# Editing a minibinder against a DUF4326 domain-containing protein

The target is a DUF4326 domain-containing protein: MEIIVTHIRRPVPEGYTQIYVGRAMPGQGGSPLGNPLPVIGARWTDEATRWTAFLEQSRNPATRAAAKQAARARGYVQGDAAALYREVLRHQCVTDTPQFREVMRLAQRVAAGEALALACWCAPAKACHAEVIRKAILGFARRLSERAAG

The starting minibinder: QTRLEIVREVMRFAPDMDDAEFESYVDDLAARHPLVTRRLARAMRRSYYRYKRRAARTGDPGEDMFAFKLDILQ

Backbone model:
């Protein structure tokens, strides 16, 4: 199964399909999988408030501390936004959400043999949420492949 | 499309960008768009970071699409 993370403006490797996973940008619609956790200095939204409250209840003490700090600063440290995105996406994939539907749509394509290039404007920065998405798609694709075999 | 229209469009989305997204987008725009000179790109960066510093201090610069002062030469 082949998924890479790349910058939106890098040429797509032969045989890969580019899938934009970032926020809305000029001339480019946002993905349902865009990171809802704003960094310090970005606009703080009602959605950010709700996710931060959720993360303040995490079983992970580091997650709770990062969320409390982000509430005070009205923004996450950049590395924290990507790391904490994992807990957000995990929660989104528990029920029928737009994020879960998009992850499953891509997982079905990967399970069928399609190679994907997940693209955003922040890649390949080490603090990019696209790696979290890559792992989630692969996990569901493996489950789909195992179900089909059995 | 005019220089002012380009700047206005970029700055409409700027409040939602992180710094890596903004820098990467402006670099790409300056490399590909003939109306986006180095001078214009520098002015957009100055406006962006002025906005972000204000937003970081106050937590919310308001509901206006451009809550920061944009000083772009025509």
């Amino acid at each position: 199964m082949e998924i890479i993370v790349t910058h939106i403006r890098r040429p797509v490797p032969e045989g890969y399909t580019q899938i934009y996973v970032g926020r809305a940008m000029p001339g480019q619609g946002g993905s349902p999988l865009g990171n809802p956790l704003p960094v310090i200095g970005a606009r703080w939204t009602d959605e950010a408030t709700r996710w931060t409250a959720f993360l303040e209840q995490s079983r992970n003490p580091a997650t709770r501390a990062a969320a409390k700090q982000a509430a005070r600063a009205r923004g996450y440290v950049q590395g924290d936004a990507a790391a904490l995105y994992r807990e957000v996406l995990r929660h989104q994939c528990v029920t029928d959400t737009p994020q879960f539907r998009e992850v499953m749509r891509l997982a079905q394509r990967v399970a069928a043999g399609e190679a994907l290039a997940l693209a955003c404007w922040c890649a390949p920065a080490k603090a990019c949420h696209a790696e979290v998405i890559r792992k989630a798609i692969l996990g569901f694709a493996r489950r789909l492949s195992e179900r089909a075999a059995g | 499309q005019t220089r002012l229209e380009i700047v206005r469009e970029v700055m409409r989305f700027a409040p939602d960008m992180d710094d890596a997204e903004f820098e990467s987008y402006v670099d790409d725009l300056a490399a590909r768009h003939p109306l986006v000179t180095r001078r214009l790109a520098r002015a957009m960066r100055r406006s962006y970071y002025r906005y972000k510093r204000r937003a970081a201090r106050t937590g919310d610069p308001g509901e206006d699409m451009f809550a920061f002062k944009l000083d772009i030469l025509q």

All structures and binding effects here are computed, not measured.

## Round 1: F13H/A20D

Problem: What happens when F13H/A20D makes the binder's first two helices more polar?

Solution: The pair is predicted to be neutral. H13 rests against target A24, M25 and P26, as F13 does. Position 20 trades packing on target C122 for a hydrogen bond to target Q78. The starting sequence remains the working design.

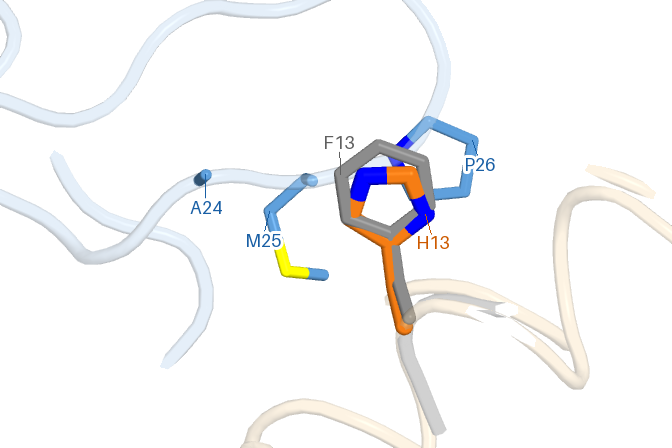
F13H beside target A24, M25 and P26, with the old side chain gray, the new one orange and target residues blue. Throughout, dashed lines are the polar contacts of just the one model drawn; the description keeps to bonds found in a majority of the models.

## Round 2: R3P

Problem: How does the binder respond to R3P, a proline early in helix 1?

Solution: Predicted binding is about the same, and the edit is not kept. Neither residue holds a steady contact with the target, and proline is often tolerated in a helix's first turn.

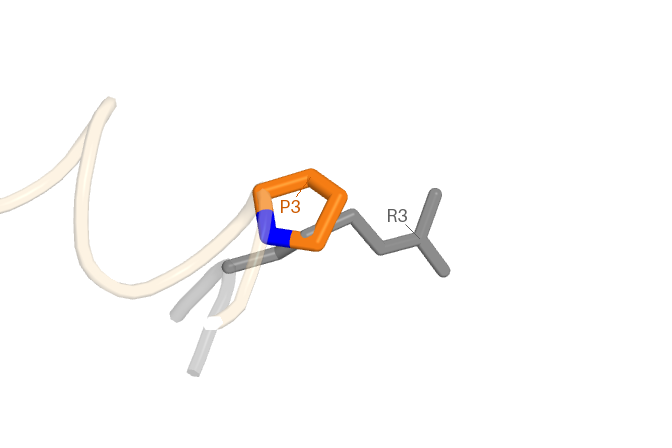
R3P, with no target residue close enough to draw.

## Round 3: F13Y

Problem: Does adding a hydroxyl to helix 1 with F13Y matter?

Solution: The calculation has no clear preference, so F13 stays. Tyrosine covers the same target patch of A24, M25 and P26, which suggests that the ring does the work and the hydroxyl adds little.

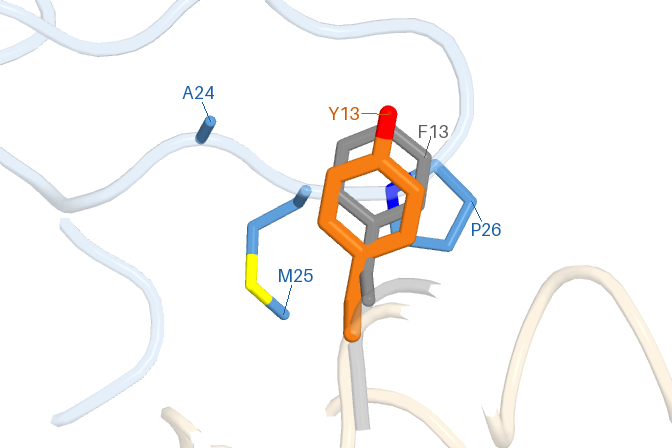
F13Y beside target A24, M25 and P26.

## Round 4: K52L

Problem: What does K52L, replacing a charge in helix 3 with a hydrophobic side chain, do?

Solution: It is predicted to diminish binding sharply and is dropped. Both residues lie against target G41, so the contacts do not explain the loss. Lysine's charge or flexible reach may matter.

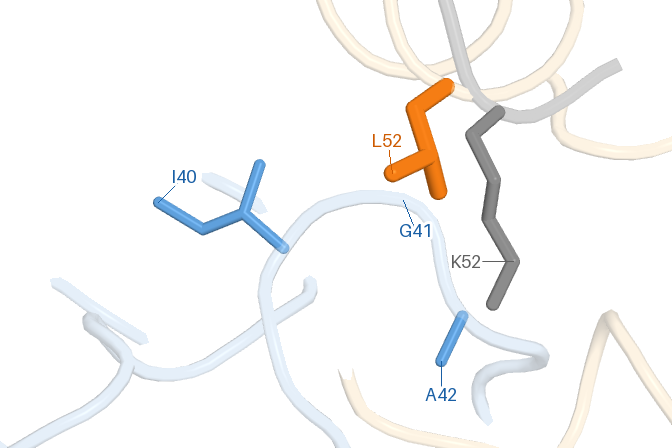
K52L near target I40, G41 and A42.

## Round 5: E9Y

Problem: How does an aromatic ring fare in place of a helix 1 acid, with E9Y?

Solution: The calculation strongly disfavors it, and E9 stays. The glutamate sits against target P26, whereas the tyrosine variant cannot be placed reliably on the target. The ring may be too bulky for that spot.

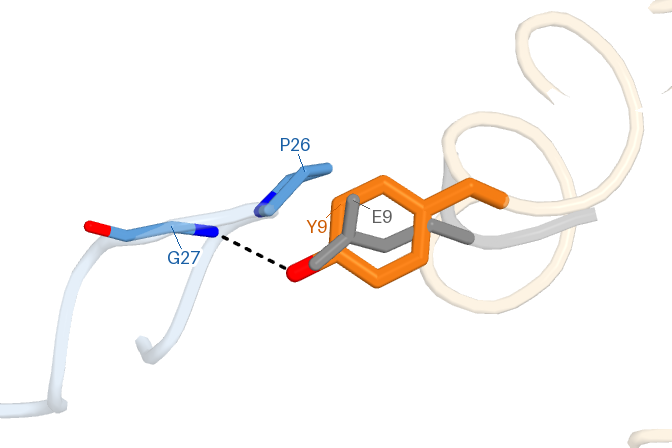
E9Y near target P26 and G27.

## Round 6: D16S/E21R

Problem: What follows when D16S/E21R removes a charge in helix 1 and reverses one in helix 2?

Solution: The pair is expected to hurt badly and is discarded. In the working design, D16 forms a salt bridge with target R43, while E21 pairs with target R23 and leans on target W121 and C122. The variant has no dependable bound arrangement. Repulsion between binder R21 and target R23 is plausible, but the two edits are not tested separately.

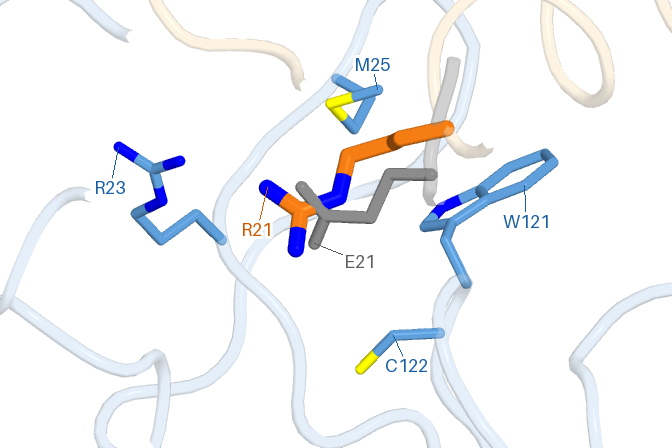
E21R among target R23, M25, W121 and C122.

## Round 7: S24L

Problem: What is the effect of S24L, a larger, nonpolar residue in helix 2?

Solution: It is predicted to be highly deleterious, so S24 stays. Serine hydrogen-bonds to target H7 and the backbone of target W121. Leucine's side chain can make neither bond and needs more room, which may explain why the binder's placement becomes uncertain.

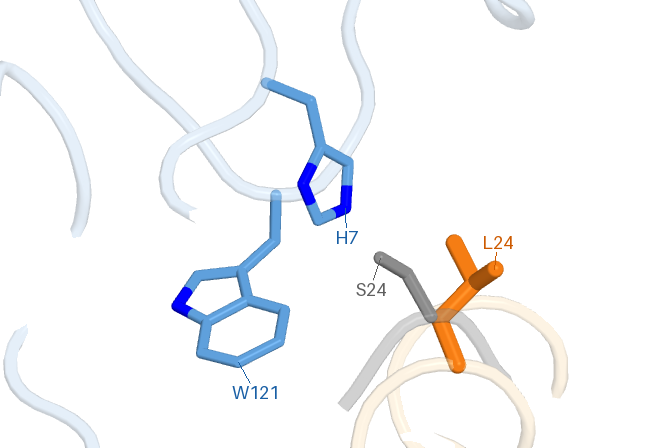
S24L beside target H7 and W121.

## Round 8: K52E

Problem: Does reversing a helix 3 charge with K52E help or hurt?

Solution: It is expected to hurt and is set aside. E52 keeps the contact with target G41 and adds one with target I40, so touching more of the target is not enough. As with leucine, losing lysine's amine may be the cost.

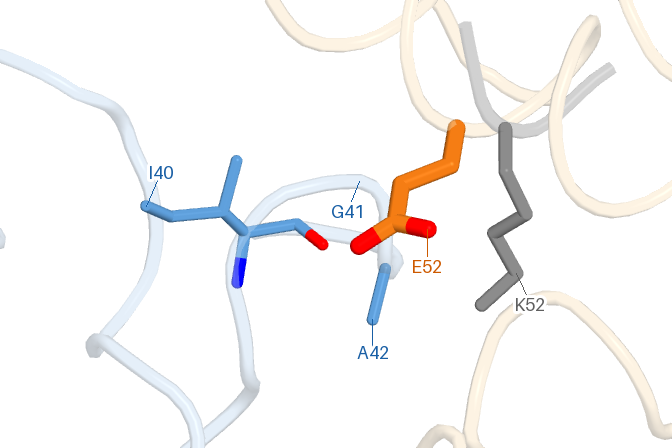
K52E near target I40, G41 and A42.

## Round 9: P15N

Problem: What comes of P15N, which removes a rigid ring near the end of helix 1?

Solution: The edit is neutral in silico, and P15 stays. Both residues hydrogen-bond to target R43 backbone to backbone, which requires no particular side chain. New contacts from binder D16 and E21 to target R23 bring no clear gain.

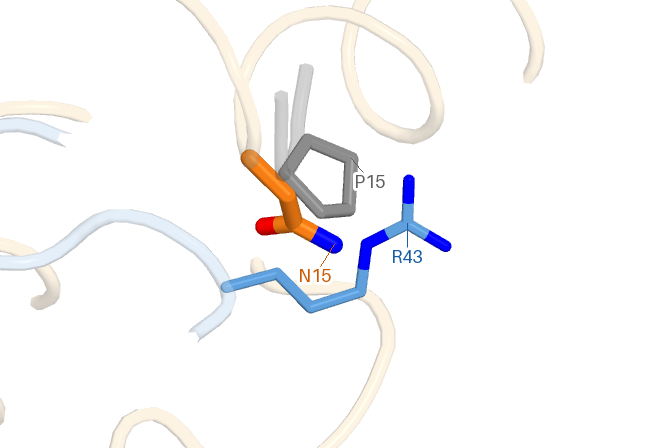
P15N beside target R43.

## Round 10: K52Y

Problem: How does an aromatic residue in helix 3, K52Y, compare with lysine?

Solution: It underperforms in silico, so K52 remains. Tyrosine only grazes target G41, where lysine packs against it. Aliphatic, acidic and aromatic replacements all fall short, suggesting a preference for a long, positively charged side chain.

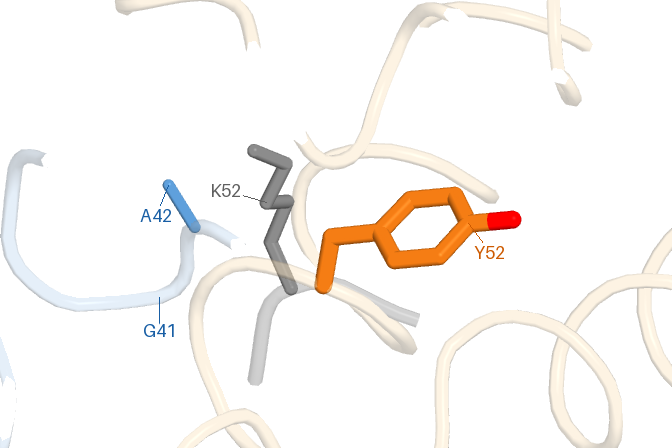
K52Y near target G41 and A42.

## Round 11: S24W

Problem: What does the broad indole ring of S24W bring to helix 2?

Solution: Predicted binding falls steeply, and the edit is rejected. Where serine bonds to target H7 and W121, tryptophan leaves the binder without a reliable placement. Together with S24L, this points to a tight site suited to a small polar residue.

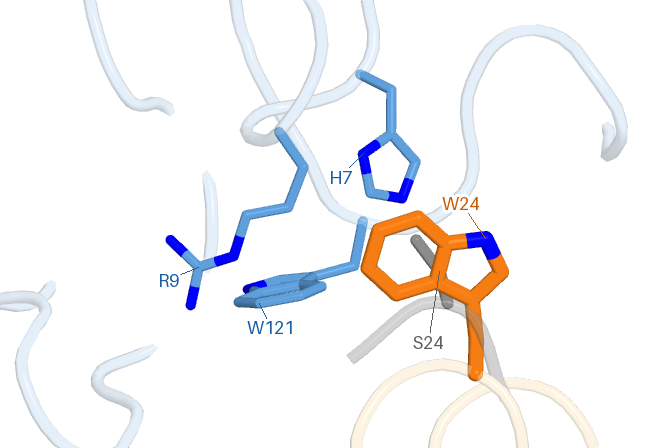
S24W among target H7, R9 and W121.

## Round 12: L35A

Problem: Does trimming a side chain in the loop after helix 2, with L35A, change anything?

Solution: It is predicted to boost binding and joins the working design. Neither residue steadily touches the target, but contacts shift elsewhere. Binder D18 moves its packing from target V39 to Q78, binder D19 hydrogen-bonds to that same glutamine, and binder Y51 bonds to the backbone of target G41. The smaller loop residue may let the helices settle differently.

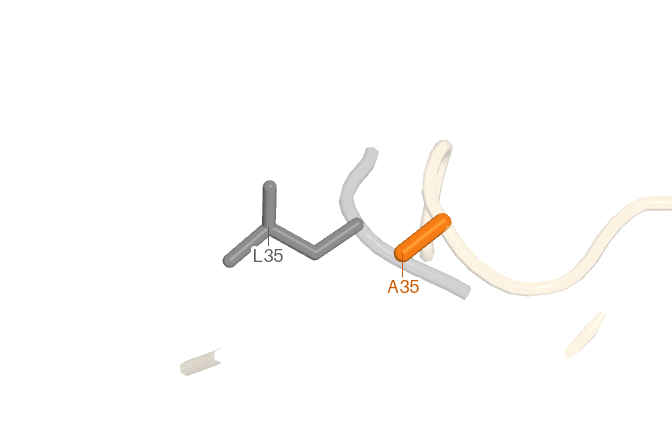
L35A, with no target residue near enough to show.

## Round 13: F13W/R38P

Problem: What happens when F13W/R38P enlarges a helix 1 ring and puts proline in helix 3?

Solution: The pair outperforms the working design in silico, and both edits are carried forward alongside L35A. W13 covers target A24, M25 and P26 like F13, while position 38 has no lasting target contact before or after. Binder D18 regains target V39, and binder Y25 loses target M25. A broader ring or a stiffer backbone could be responsible, but neither edit can be credited alone.

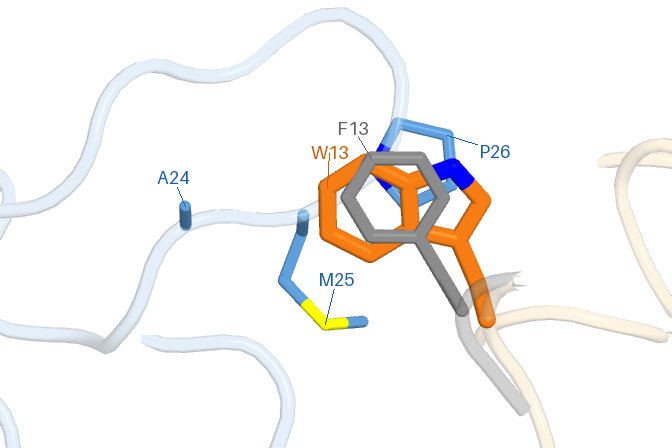
F13W beside target A24, M25 and P26.

## Round 14: R32K

Problem: How much does R32K, exchanging one positive residue for another in helix 2, matter?

Solution: It is strongly disfavored by the calculation, and R32 stays. The arginine sits near target R9 despite their like charges, whereas lysine makes no steady contact. Binder D18 also loses its packing on target Q78, but these changes do not readily explain so large a drop.

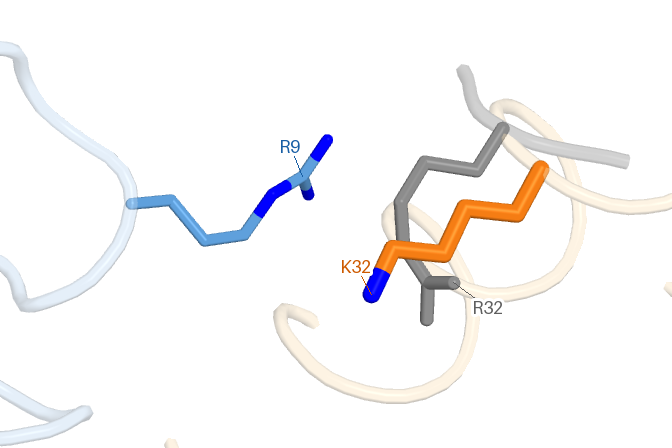
R32K near target R9.

## Round 15: Q1R

Problem: What does an extra positive charge at the binder's N-terminus, Q1R, contribute?

Solution: It is predicted to be neutral, leaving the working design unchanged. That fits a position where neither side chain consistently reaches the target.

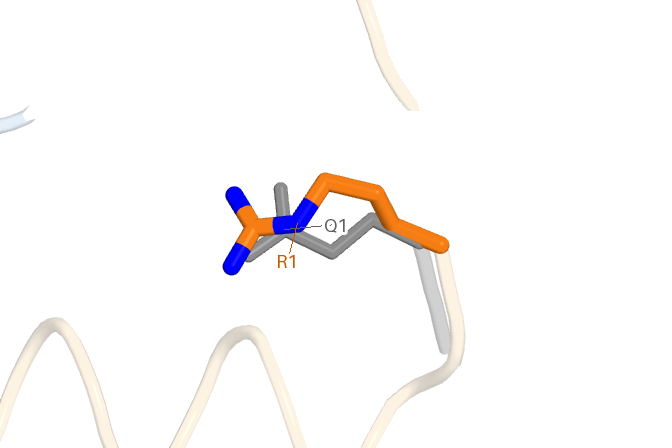
Q1R, with no target residue within drawing range.

## Round 16: R32D/A56Y

Problem: How does R32D/A56Y, a charge reversal in helix 2 plus a new ring in helix 3, fare?

Solution: The combination is predicted to be deleterious and is not adopted. D32 turns the like-charge pairing with target R9 into a salt bridge, and Y56 packs against target I40, which alanine only brushes. However, binder E9 loses target P26, and target W121 loses both its hydrogen bond with binder S24 and its packing with binder Y25. These losses may outweigh the gains, though neither edit is isolated.

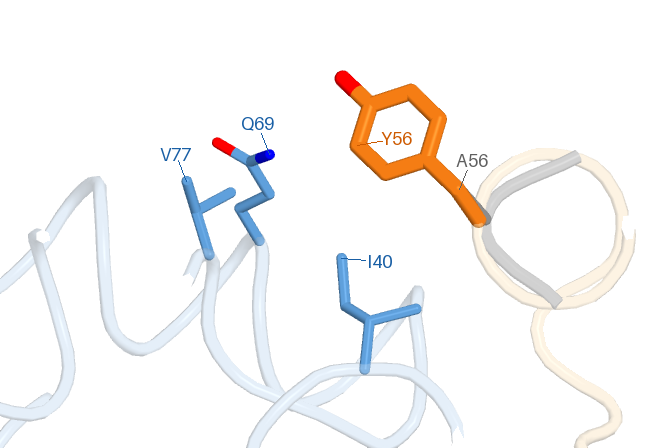
A56Y near target I40, Q69 and V77.

## The final design: F13W/L35A/R38P

The best design overall carries F13W/L35A/R38P and is predicted to bind far better than the start: QTRLEIVREVMRWAPDMDDAEFESYVDDLAARHPAVTPRLARAMRRSYYRYKRRAARTGDPGEDMFAFKLDILQ

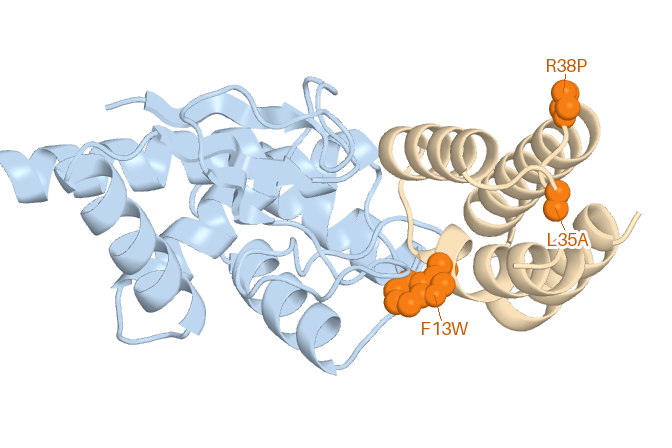
The final complex, with the target pale blue, the binder pale orange and the side chains of F13W/L35A/R38P as orange spheres.

## What this target wants

The predictions favor a ring at binder position 13 over target A24, M25 and P26, with binder E9 and Y25 also against P26. Several rings appear tolerated at 13, and the best design uses tryptophan. Along helix 2, the favored design has acids at E21 and D28 facing target R23 and R9, a small hydrogen-bonding S24 beside target H7, and packing around target W121.

On helix 3, binder Y51 and K52 are modelled hydrogen-bonding to the backbone of target G41 and I40, respectively. The calculations also prefer arginine at binder position 32 and, away from direct contact, alanine over leucine at 35.

In the binder, the predictions argue against bulk at 24, tyrosine at 9, replacing K52 or R32, and giving up D16 and E21 together. They also suggest that a new salt bridge or packing contact may not pay if established contacts around target P26 and W121 are lost.